The target is the Mob1-like protein of Spironucleus salmonicida.

Target sequence: MFNRNQTIKQTQNYIPSLNNLQSMSLDMPNVSVPKDQSRNEWVAYHVFEFLKYMKDIQAIIQDTCTCPTMKCGGFEFMWSDGKATQSLSALEYFNKVESLIYKLSADESMFPIDNTKYQRDFIKKVSTIYRRMFRTFVHAYLQHQDYLKDQGLELVCLSKMKHFYYFCKEYDLCKKEDFSIIQGIIDKI

Starting nanobody, numbered sequentially: QVQLVESGGGLVQPGGSLRLSCAASGFRLYLFVMAWFRQAPGKEREGVSWLIMALGRPTYVDSVKDRFTISRHNANNTVYLQMNMLKPEDTAIYYCAAGRISEEYLPESDYKYWGQGTQVTVSS

Predicted structure:
Amino acid sequence: MFNRNQTIKQTQNYIPSLNNLQSMSLDMPNVSVPKDQSRNEWVAYHVFEFLKYMKDIQAIIQDTCTCPTMKCGGFEFMWSDGKATQSLSALEYFNKVESLIYKLSADESMFPIDNTKYQRDFIKKVSTIYRRMFRTFVHAYLQHQDYLKDQGLELVCLSKMKHFYYFCKEYDLCKKEDFSIIQGIIDKI
Amino acid sequence: QVQLVESGGGLVQPGGSLRLSCAASGFRLYLFVMAWFRQAPGKEREGVSWLIMALGRPTYVDSVKDRFTISRHNANNTVYLQMNMLKPEDTAIYYCAAGRISEEYLPESDYKYWGQGTQVTVSS
Repeated sequence: MFNRNQTIKQTQNYIPSLNNLQSMSLDMPNVSVPKDQSRNEWVAYHVFEFLKYMKDIQAIIQDTCTCPTMKCGGFEFMWSDGKATQSLSALEYFNKVESLIYKLSADESMFPIDNTKYQRDFIKKVSTIYRRMFRTFVHAYLQHQDYLKDQGLELVCLSKMKHFYYFCKEYDLCKKEDFSIIQGIIDKI
Repeated sequence: QVQLVESGGGLVQPGGSLRLSCAASGFRLYLFVMAWFRQAPGKEREGVSWLIMALGRPTYVDSVKDRFTISRHNANNTVYLQMNMLKPEDTAIYYCAAGRISEEYLPESDYKYWGQGTQVTVSS
């Protein structure tokens, strides 16, 4: 069981630059569960759709990211496996999130083959994946914004982060404090 | 419950092509690695190609690289093996198999679901 409250360190007050965002317009994502599909199955399926987003973002920043910690604005995130807490480089953090996804998705009690067998606490359990994935999108945007602009990829990354944000909000997958880091950005785009 | 049914095998001349299909029952293939295995007469069954379904990430053994393509069709829960430039040594029963998703290579014993197989014969 991961203990998220012991892994968050605020290093500074951070106020993101919002000036260039006023000229951007991004479509609102459609996060609604399709007809005839359960909410739990929709959330479970989207772990992998968002893993694709995370992998795309990782590929974009792979050659430029040398961040020695998982910094997201004024916060640093450490990795805990329930036994130890350790500081990872940002790219190591991405890899750990991917490995966590594979580990938990192979657990039949958490991701059952029969989609009628999700445990009642599935949303609470799967939120540990979503909250950590969110940090990867936030890291890439906040810490590599100039690189993303130079590559013409800022809008792509913001669009993926916006989709993730509204999905998490719709299905109660992240806490309000998780969003605070980028709320000003999300409100503008 | 996952059920796998192969089709598309047959007789083909060397240099020819075949496309194998593996139809899966259910909507949950994203939890799986799907693989093609083959067993030639008198030989042990061997892996040929595998696909992490959630990511669409394919892998191939060296002997079929650049000739075979594993792919998926999301809408109908089907995995394909496009086999081009077929050789007599490709003659085998081809099996579709599924194992739970993993970042690392899955040994054959970790594939819990298997089709009945489809014969591919490459004959001069």

All structures and changes in binding described here are computed predictions, not measurements.

## Design 1

Q: Binder Arg28 in CDR1 forms a salt bridge with target Glu41 and hydrogen-bonds to Tyr118 and the Pro112–Ile113 backbone. Binder Tyr113 in CDR3 rests on target Ile113. Say we introduce Arg28His and Tyr113Lys: predicted gain, loss, or no real change in binding?

A: A large loss, with no reliable pose. Histidine probably lacks arginine's reach and charge, though either mutation could be responsible. The starting nanobody remains the current lead.

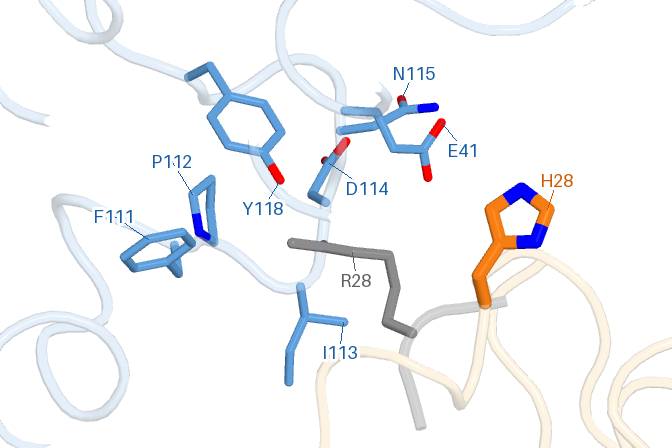
Arg28His near target Glu41, Ile113 and Tyr118, with the old side chain gray, the new one orange and target residues blue. The close-ups each come from a single predicted structure, whose polar contacts are dashed; the text counts only contacts that most of the models share.

## Design 2

Q: Binder Arg57 in CDR2 grazes target Glu98, and binder Tyr113 contacts target Ile113. Up, down, or flat: where do Arg57Pro and Tyr113Glu send predicted binding?

A: Far down, and the model cannot place the binder confidently. Proline may distort CDR2, or glutamate may suit the nonpolar contact poorly.

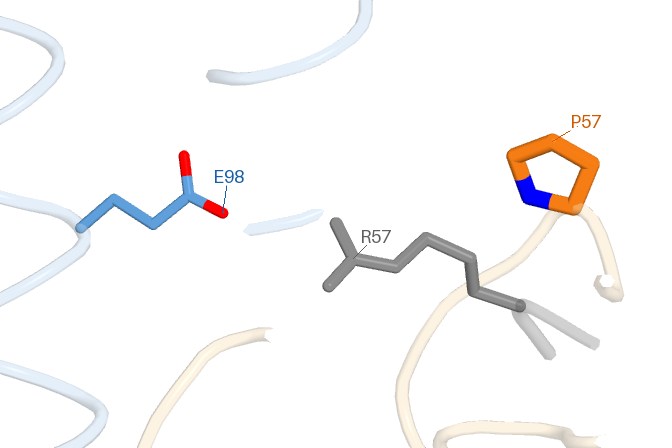
Arg57Pro beside target Glu98.

## Design 3

Q: Binder Leu31 packs against target Phe48 and Phe111. In CDR3, Arg100 pairs with target Glu108 and binds nearby backbone, while Glu103 hydrogen-bonds to target Ser99. Is the Leu31Gly, Arg100Ile, Glu103Asp variant predicted to bind better?

A: No, far worse, without a dependable pose. Hydrophobic bulk and a charged anchor disappear together, so their effects cannot be separated.

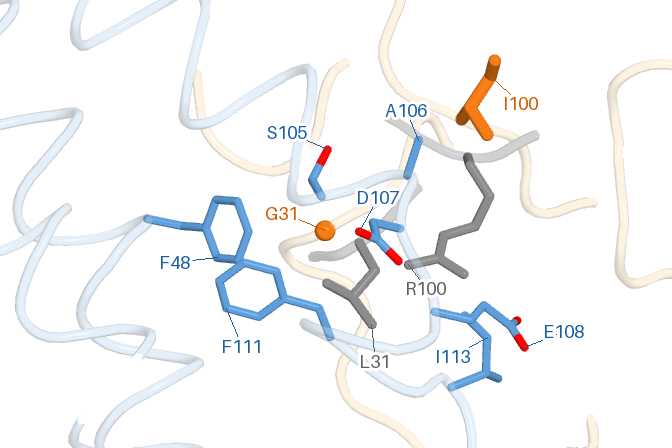
Arg100Ile and Leu31Gly with target Phe48, Glu108 and Phe111.

## Design 4

Q: In the binder's CDR2, Met53 makes no lasting target contact and Arg57 brushes target Glu98. Say we make Met53Val and Arg57Glu: is a gain, a loss, or no real change expected?

A: A gain, and this becomes the current lead. Val53 stays off the target, Glu57 lightly touches target Lys55, and binder Leu55 now packs against that lysine. A negative charge plausibly suits this neighbor, although neither mutation is tested alone.

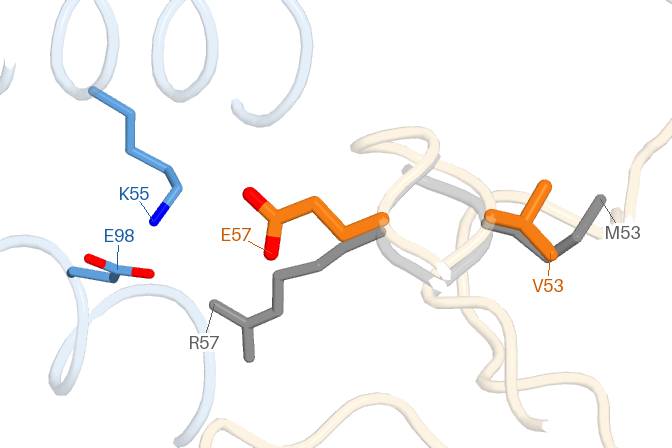
Arg57Glu and Met53Val with target Lys55 and Glu98.

## Design 5

Q: Binder Tyr30 hydrogen-bonds to target Glu41 and lies against Tyr45 and Phe48; binder Leu31 meets target Phe48 and Phe111. With Tyr30Asn and Leu31Thr, is predicted binding up, down, or flat?

A: Sharply down, with no trustworthy pose. Small polar side chains probably cannot cover this aromatic patch.

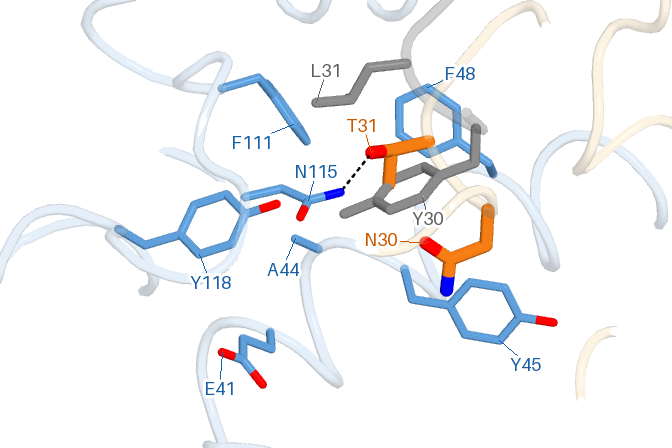
Tyr30Asn and Leu31Thr near target Glu41, Tyr45, Phe48 and Phe111.

## Design 6

Q: Is Leu31Asn alone, at the binder's contact with target Phe48 and Phe111, predicted to improve binding?

A: No, it is far worse, and no convincing pose emerges. Asparagine is close to leucine in size, which suggests that this position needs nonpolar character.

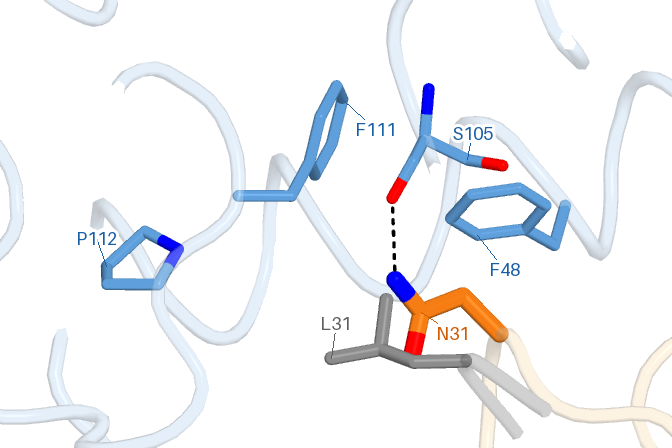
Leu31Asn beside target Phe48 and Phe111.

## Design 7

Q: Binder Arg28 links target Glu41 to the loop around Ile113, and binder Ile101 in CDR3 packs against target Phe48 and Tyr102. Suppose we try Arg28Tyr and Ile101Gln: predicted gain, loss, or no real change?

A: A large loss, leaving the pose uncertain. Tyrosine cannot form the salt bridge, and glutamine brings polarity to an aromatic surface; either may matter.

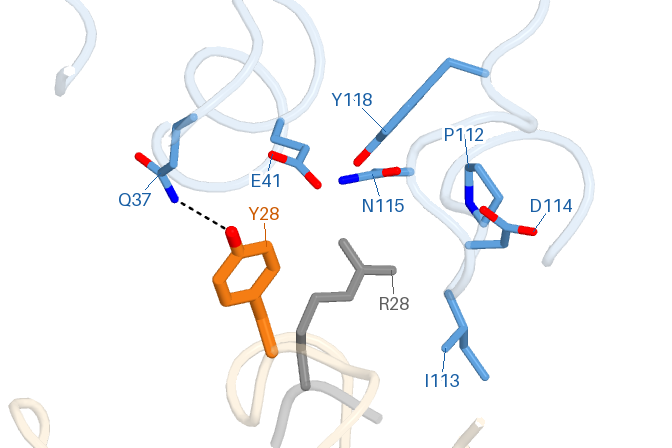
Arg28Tyr near target Glu41, Ile113 and Tyr118.

## Design 8

Q: Binder Glu103 hydrogen-bonds to target Ser99 and contacts Tyr102. Does Glu103Pro move predicted binding up, down, or not at all?

A: Up, giving a new current lead. Proline keeps only the Tyr102 contact, so the hydrogen bond appears dispensable. Removing a negative charge near target Glu98 may help.

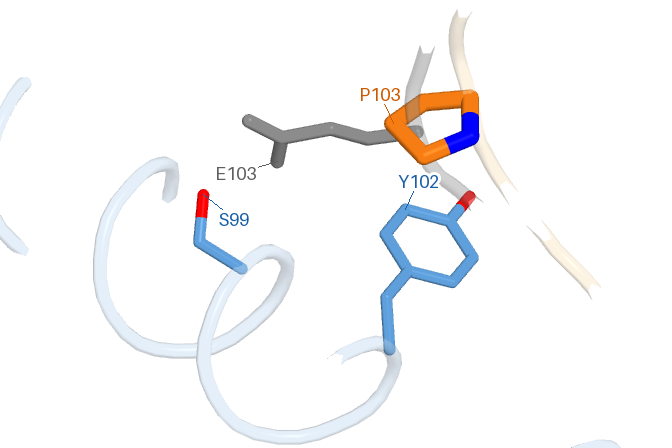
Glu103Pro beside target Ser99 and Tyr102.

## Design 9

Q: Binder Leu31 and Ile101 both touch target Phe48, and reach Phe111 and Tyr102 respectively. Is the Leu31Tyr, Ile101Val variant predicted to be the better binder?

A: No, much worse. Tyr31 meets target Ala44 and Phe48 but misses Phe111, Val101 keeps only Tyr102, and binder Tyr30 loses its hold on target Glu41. The larger ring may displace CDR1, though valine could contribute too.

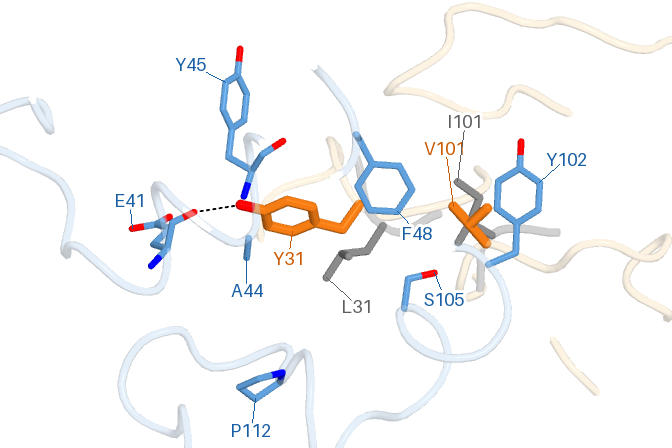
Leu31Tyr and Ile101Val with target Ala44, Phe48 and Tyr102.

## Design 10

Q: Binder Arg28 pairs with target Glu41 and binds the Ile113 backbone; binder Leu29 and Glu104 have no stable target contacts. Say we combine Arg28Lys, Leu29Met and Glu104Gly: predicted gain, loss, or no real change?

A: A gain, and all three carry into the current lead. Lys28 keeps the salt bridge and hydrogen-bonds to target Tyr118 and the backbone from Pro112 to Asp114. Binder Phe27 and Leu31 gain packing against target Ile113, though Tyr30 and Arg100 each shed a contact. Met29 and Gly104 stay off the target. CDR1 seems to fit more closely, but the credit cannot be assigned to one mutation.

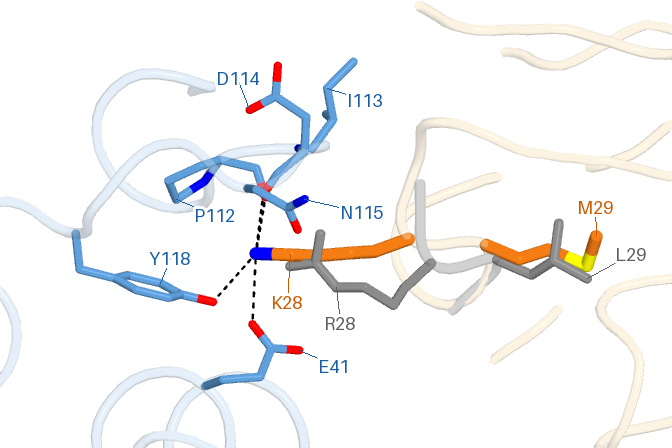
Arg28Lys and Leu29Met with target Glu41, Pro112, Ile113, Asp114 and Tyr118.

## Design 11

Q: Binder Phe27 contacts target Ile113; binder Leu55, target Leu51, Lys52 and Lys55; and binder Ile101, target Phe48 and Tyr102. Up, down, or flat: what is predicted for Phe27Leu, Leu55Ile and Ile101Asn?

A: Flat, so the current lead stands. Ile55 preserves leucine's contacts, Leu27 only skims Ile113, and Asn101 retains just Tyr102. A salt bridge from binder Glu57 to target Lys55 also disappears. The contacts do not explain why these losses are tolerated.

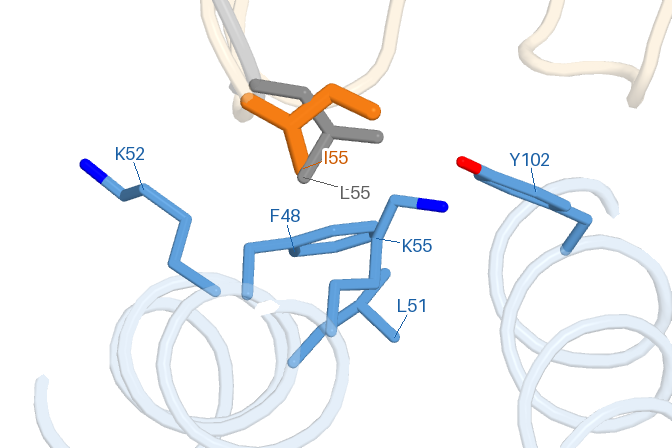
Leu55Ile beside target Leu51, Lys52 and Lys55.

## Design 12

Q: Binder Tyr30 hydrogen-bonds to target Glu41 and packs against Tyr45 and Phe48. Is Tyr30Phe predicted to bind better?

A: No, worse. The ring touches target Glu41, Ala44, Tyr45 and Phe48, but the hydrogen bond is gone and binder Phe27 leaves target Ile113. The hydroxyl probably helps position CDR1.

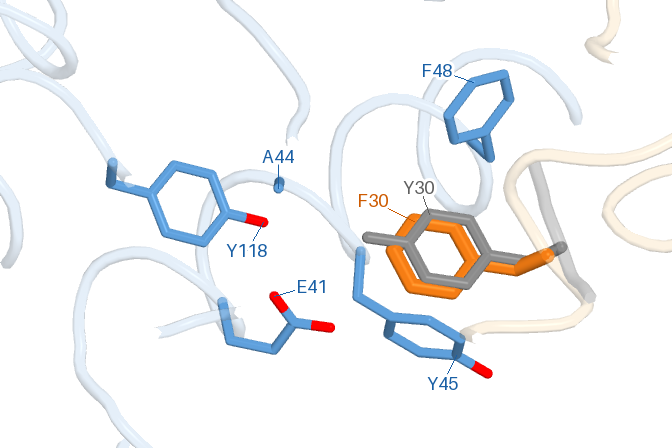
Tyr30Phe with target Glu41, Ala44, Tyr45 and Phe48.

## Design 13

Q: Binder Gly26 grazes target Ile113 and Asp114, while binder Tyr30 and Ile101 both rest on target Phe48. Say we introduce Gly26Leu, Tyr30Gln and Ile101Asp: predicted gain, loss, or no real change?

A: A large loss, with no credible pose. Stripping two hydrophobic partners from Phe48 is a likely cause, and Leu26 might also crowd the target loop.

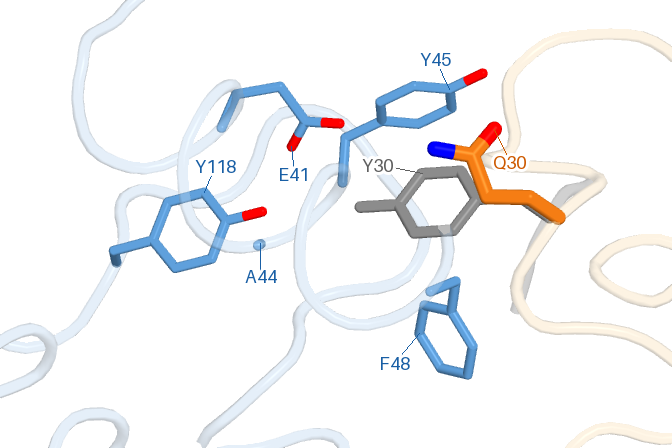
Tyr30Gln, overlaid on the earlier design's pose, near target Glu41, Tyr45 and Phe48.

## Design 14

Q: Binder Pro58 in CDR2 has no persistent target contact, and binder Pro103 touches target Tyr102. Is predicted binding up, down, or flat with Pro58Thr and Pro103Met?

A: Up, making this the current lead. Met103 reaches target Glu98 and Ser99 as well as Tyr102, while Thr58 remains off the target. A long, uncharged side chain plausibly covers this helix better, although Thr58 could help indirectly.

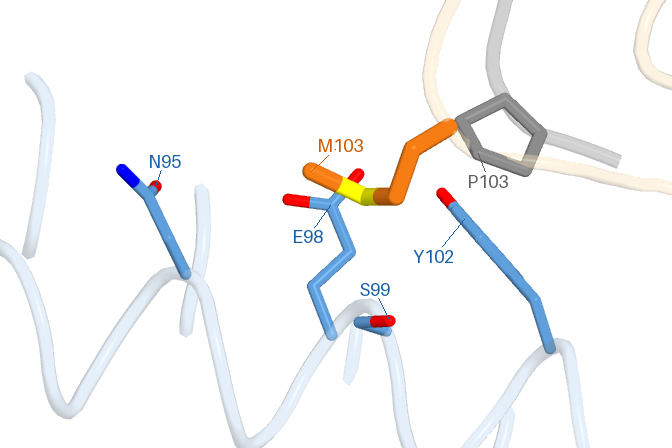
Pro103Met with target Glu98, Ser99 and Tyr102.

## Design 15

Q: Binder Ser102 in CDR3 only brushes target Tyr102. Is Ser102Pro predicted to make a better binder?

A: No, a worse one. The light contact is unchanged and offers no explanation; proline may constrain the loop unfavorably.

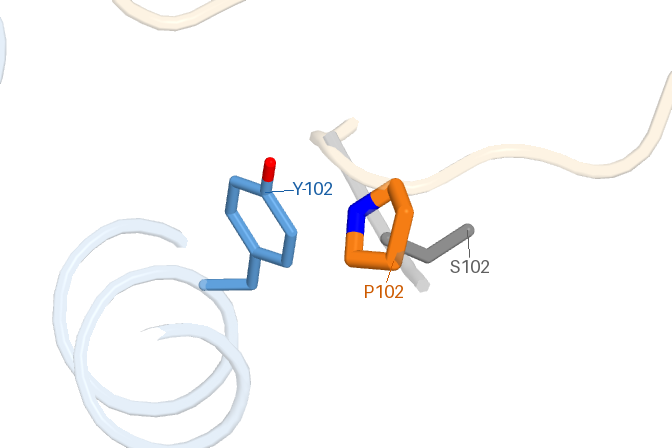
Ser102Pro beside target Tyr102.

## Design 16

Q: Binder Met103 spans target Glu98, Ser99 and Tyr102; binder Gly104 and Pro107 make no regular target contact. Suppose we make Met103Pro, Gly104Glu and Pro107Gly: predicted gain, loss, or no real change?

A: A loss. Pro103 retains only Tyr102 and the other two stay off the target, although binder Leu55 gains target Lys52. This fits a benefit from methionine, but altered loop flexibility may also count.

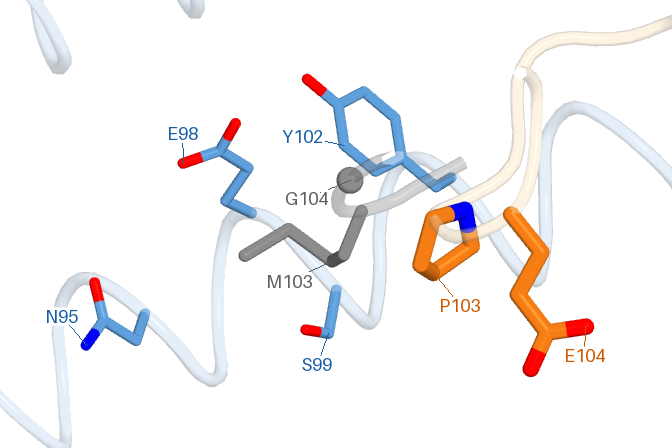
Met103Pro and Gly104Glu near target Glu98, Ser99 and Tyr102.

## Design 17

Q: Binder Ile101 packs against target Phe48 and Tyr102. Up, down, or flat: how is Ile101Thr expected to affect binding?

A: Far down. Thr101 loses Phe48. Binder Lys28 and Arg100 pick up contacts, but Phe27 leaves target Ile113 and Lys28 loses hydrogen bonds to the Ile113–Asp114 backbone. Asn101 also lost Phe48 in Design 11 without a net penalty, so the wider shift in CDR1 may be part of the cause.

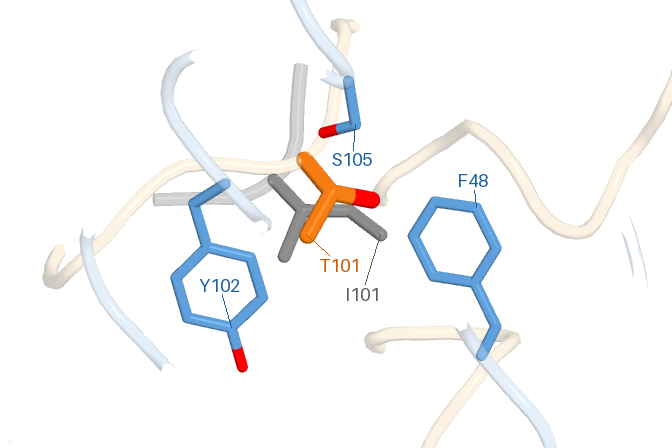
Ile101Thr with target Phe48 and Tyr102.

## Design 18

Q: Binder Tyr113 makes only glancing contact with target Glu108 and Ile113. Is Tyr113Phe predicted to be the better binder?

A: No, it is comparable and is not kept. Phe113 packs against target Ile113, and the hydroxyl appears unnecessary.

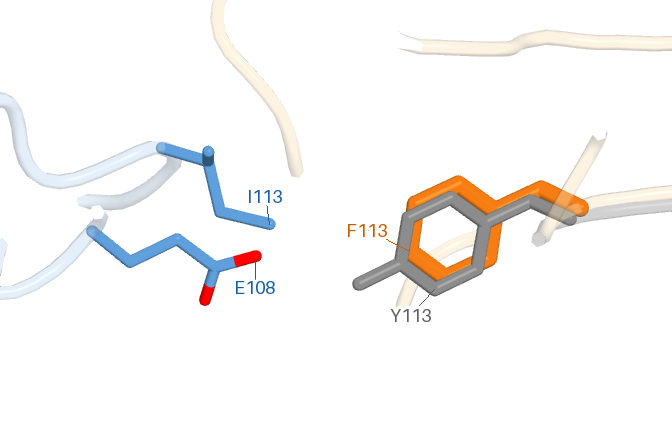
Tyr113Phe near target Glu108 and Ile113.

## The final design

Design 14 is the best overall, with a confidently modelled interface and far better predicted binding than the start. It carries Arg28Lys, Leu29Met, Met53Val, Arg57Glu, Pro58Thr, Glu103Met and Glu104Gly.

Final sequence: QVQLVESGGGLVQPGGSLRLSCAASGFKMYLFVMAWFRQAPGKEREGVSWLIVALGETTYVDSVKDRFTISRHNANNTVYLQMNMLKPEDTAIYYCAAGRISMGYLPESDYKYWGQGTQVTVSS

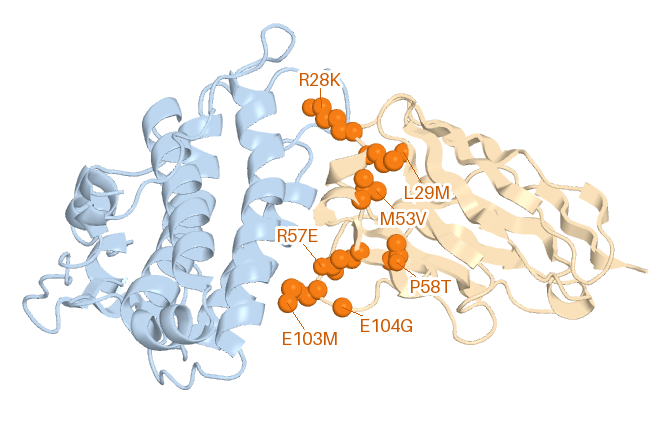
The final complex, with the target pale blue, the binder pale orange and side chains that differ from the start as orange spheres.

## What this target wants

The predictions favor hydrophobic coverage of target Phe48 and Ile113, flanked by polar anchors. In the binder's CDR1, that means a long, positive side chain at 28 for target Glu41 and the Pro112–Asp114 backbone, tyrosine with its hydroxyl at 30, and leucine at 31. Binder Phe27 and Phe32 add packing against target Ile113.

In CDR2, the favored designs place binder Ala54 against target Phe48, an aliphatic residue at 55 against target Leu51, and glutamate at 57 near target Lys55. In CDR3, they keep Arg100 for target Glu108, isoleucine at 101 between target Phe48 and Tyr102, and methionine at 103 along the same helix as Tyr102.

The predictions disfavor small polar residues at binder positions 30 and 31, threonine at 101 and proline at 102. Rings at 28 and charges at 113 also look risky, although they appear only alongside other mutations.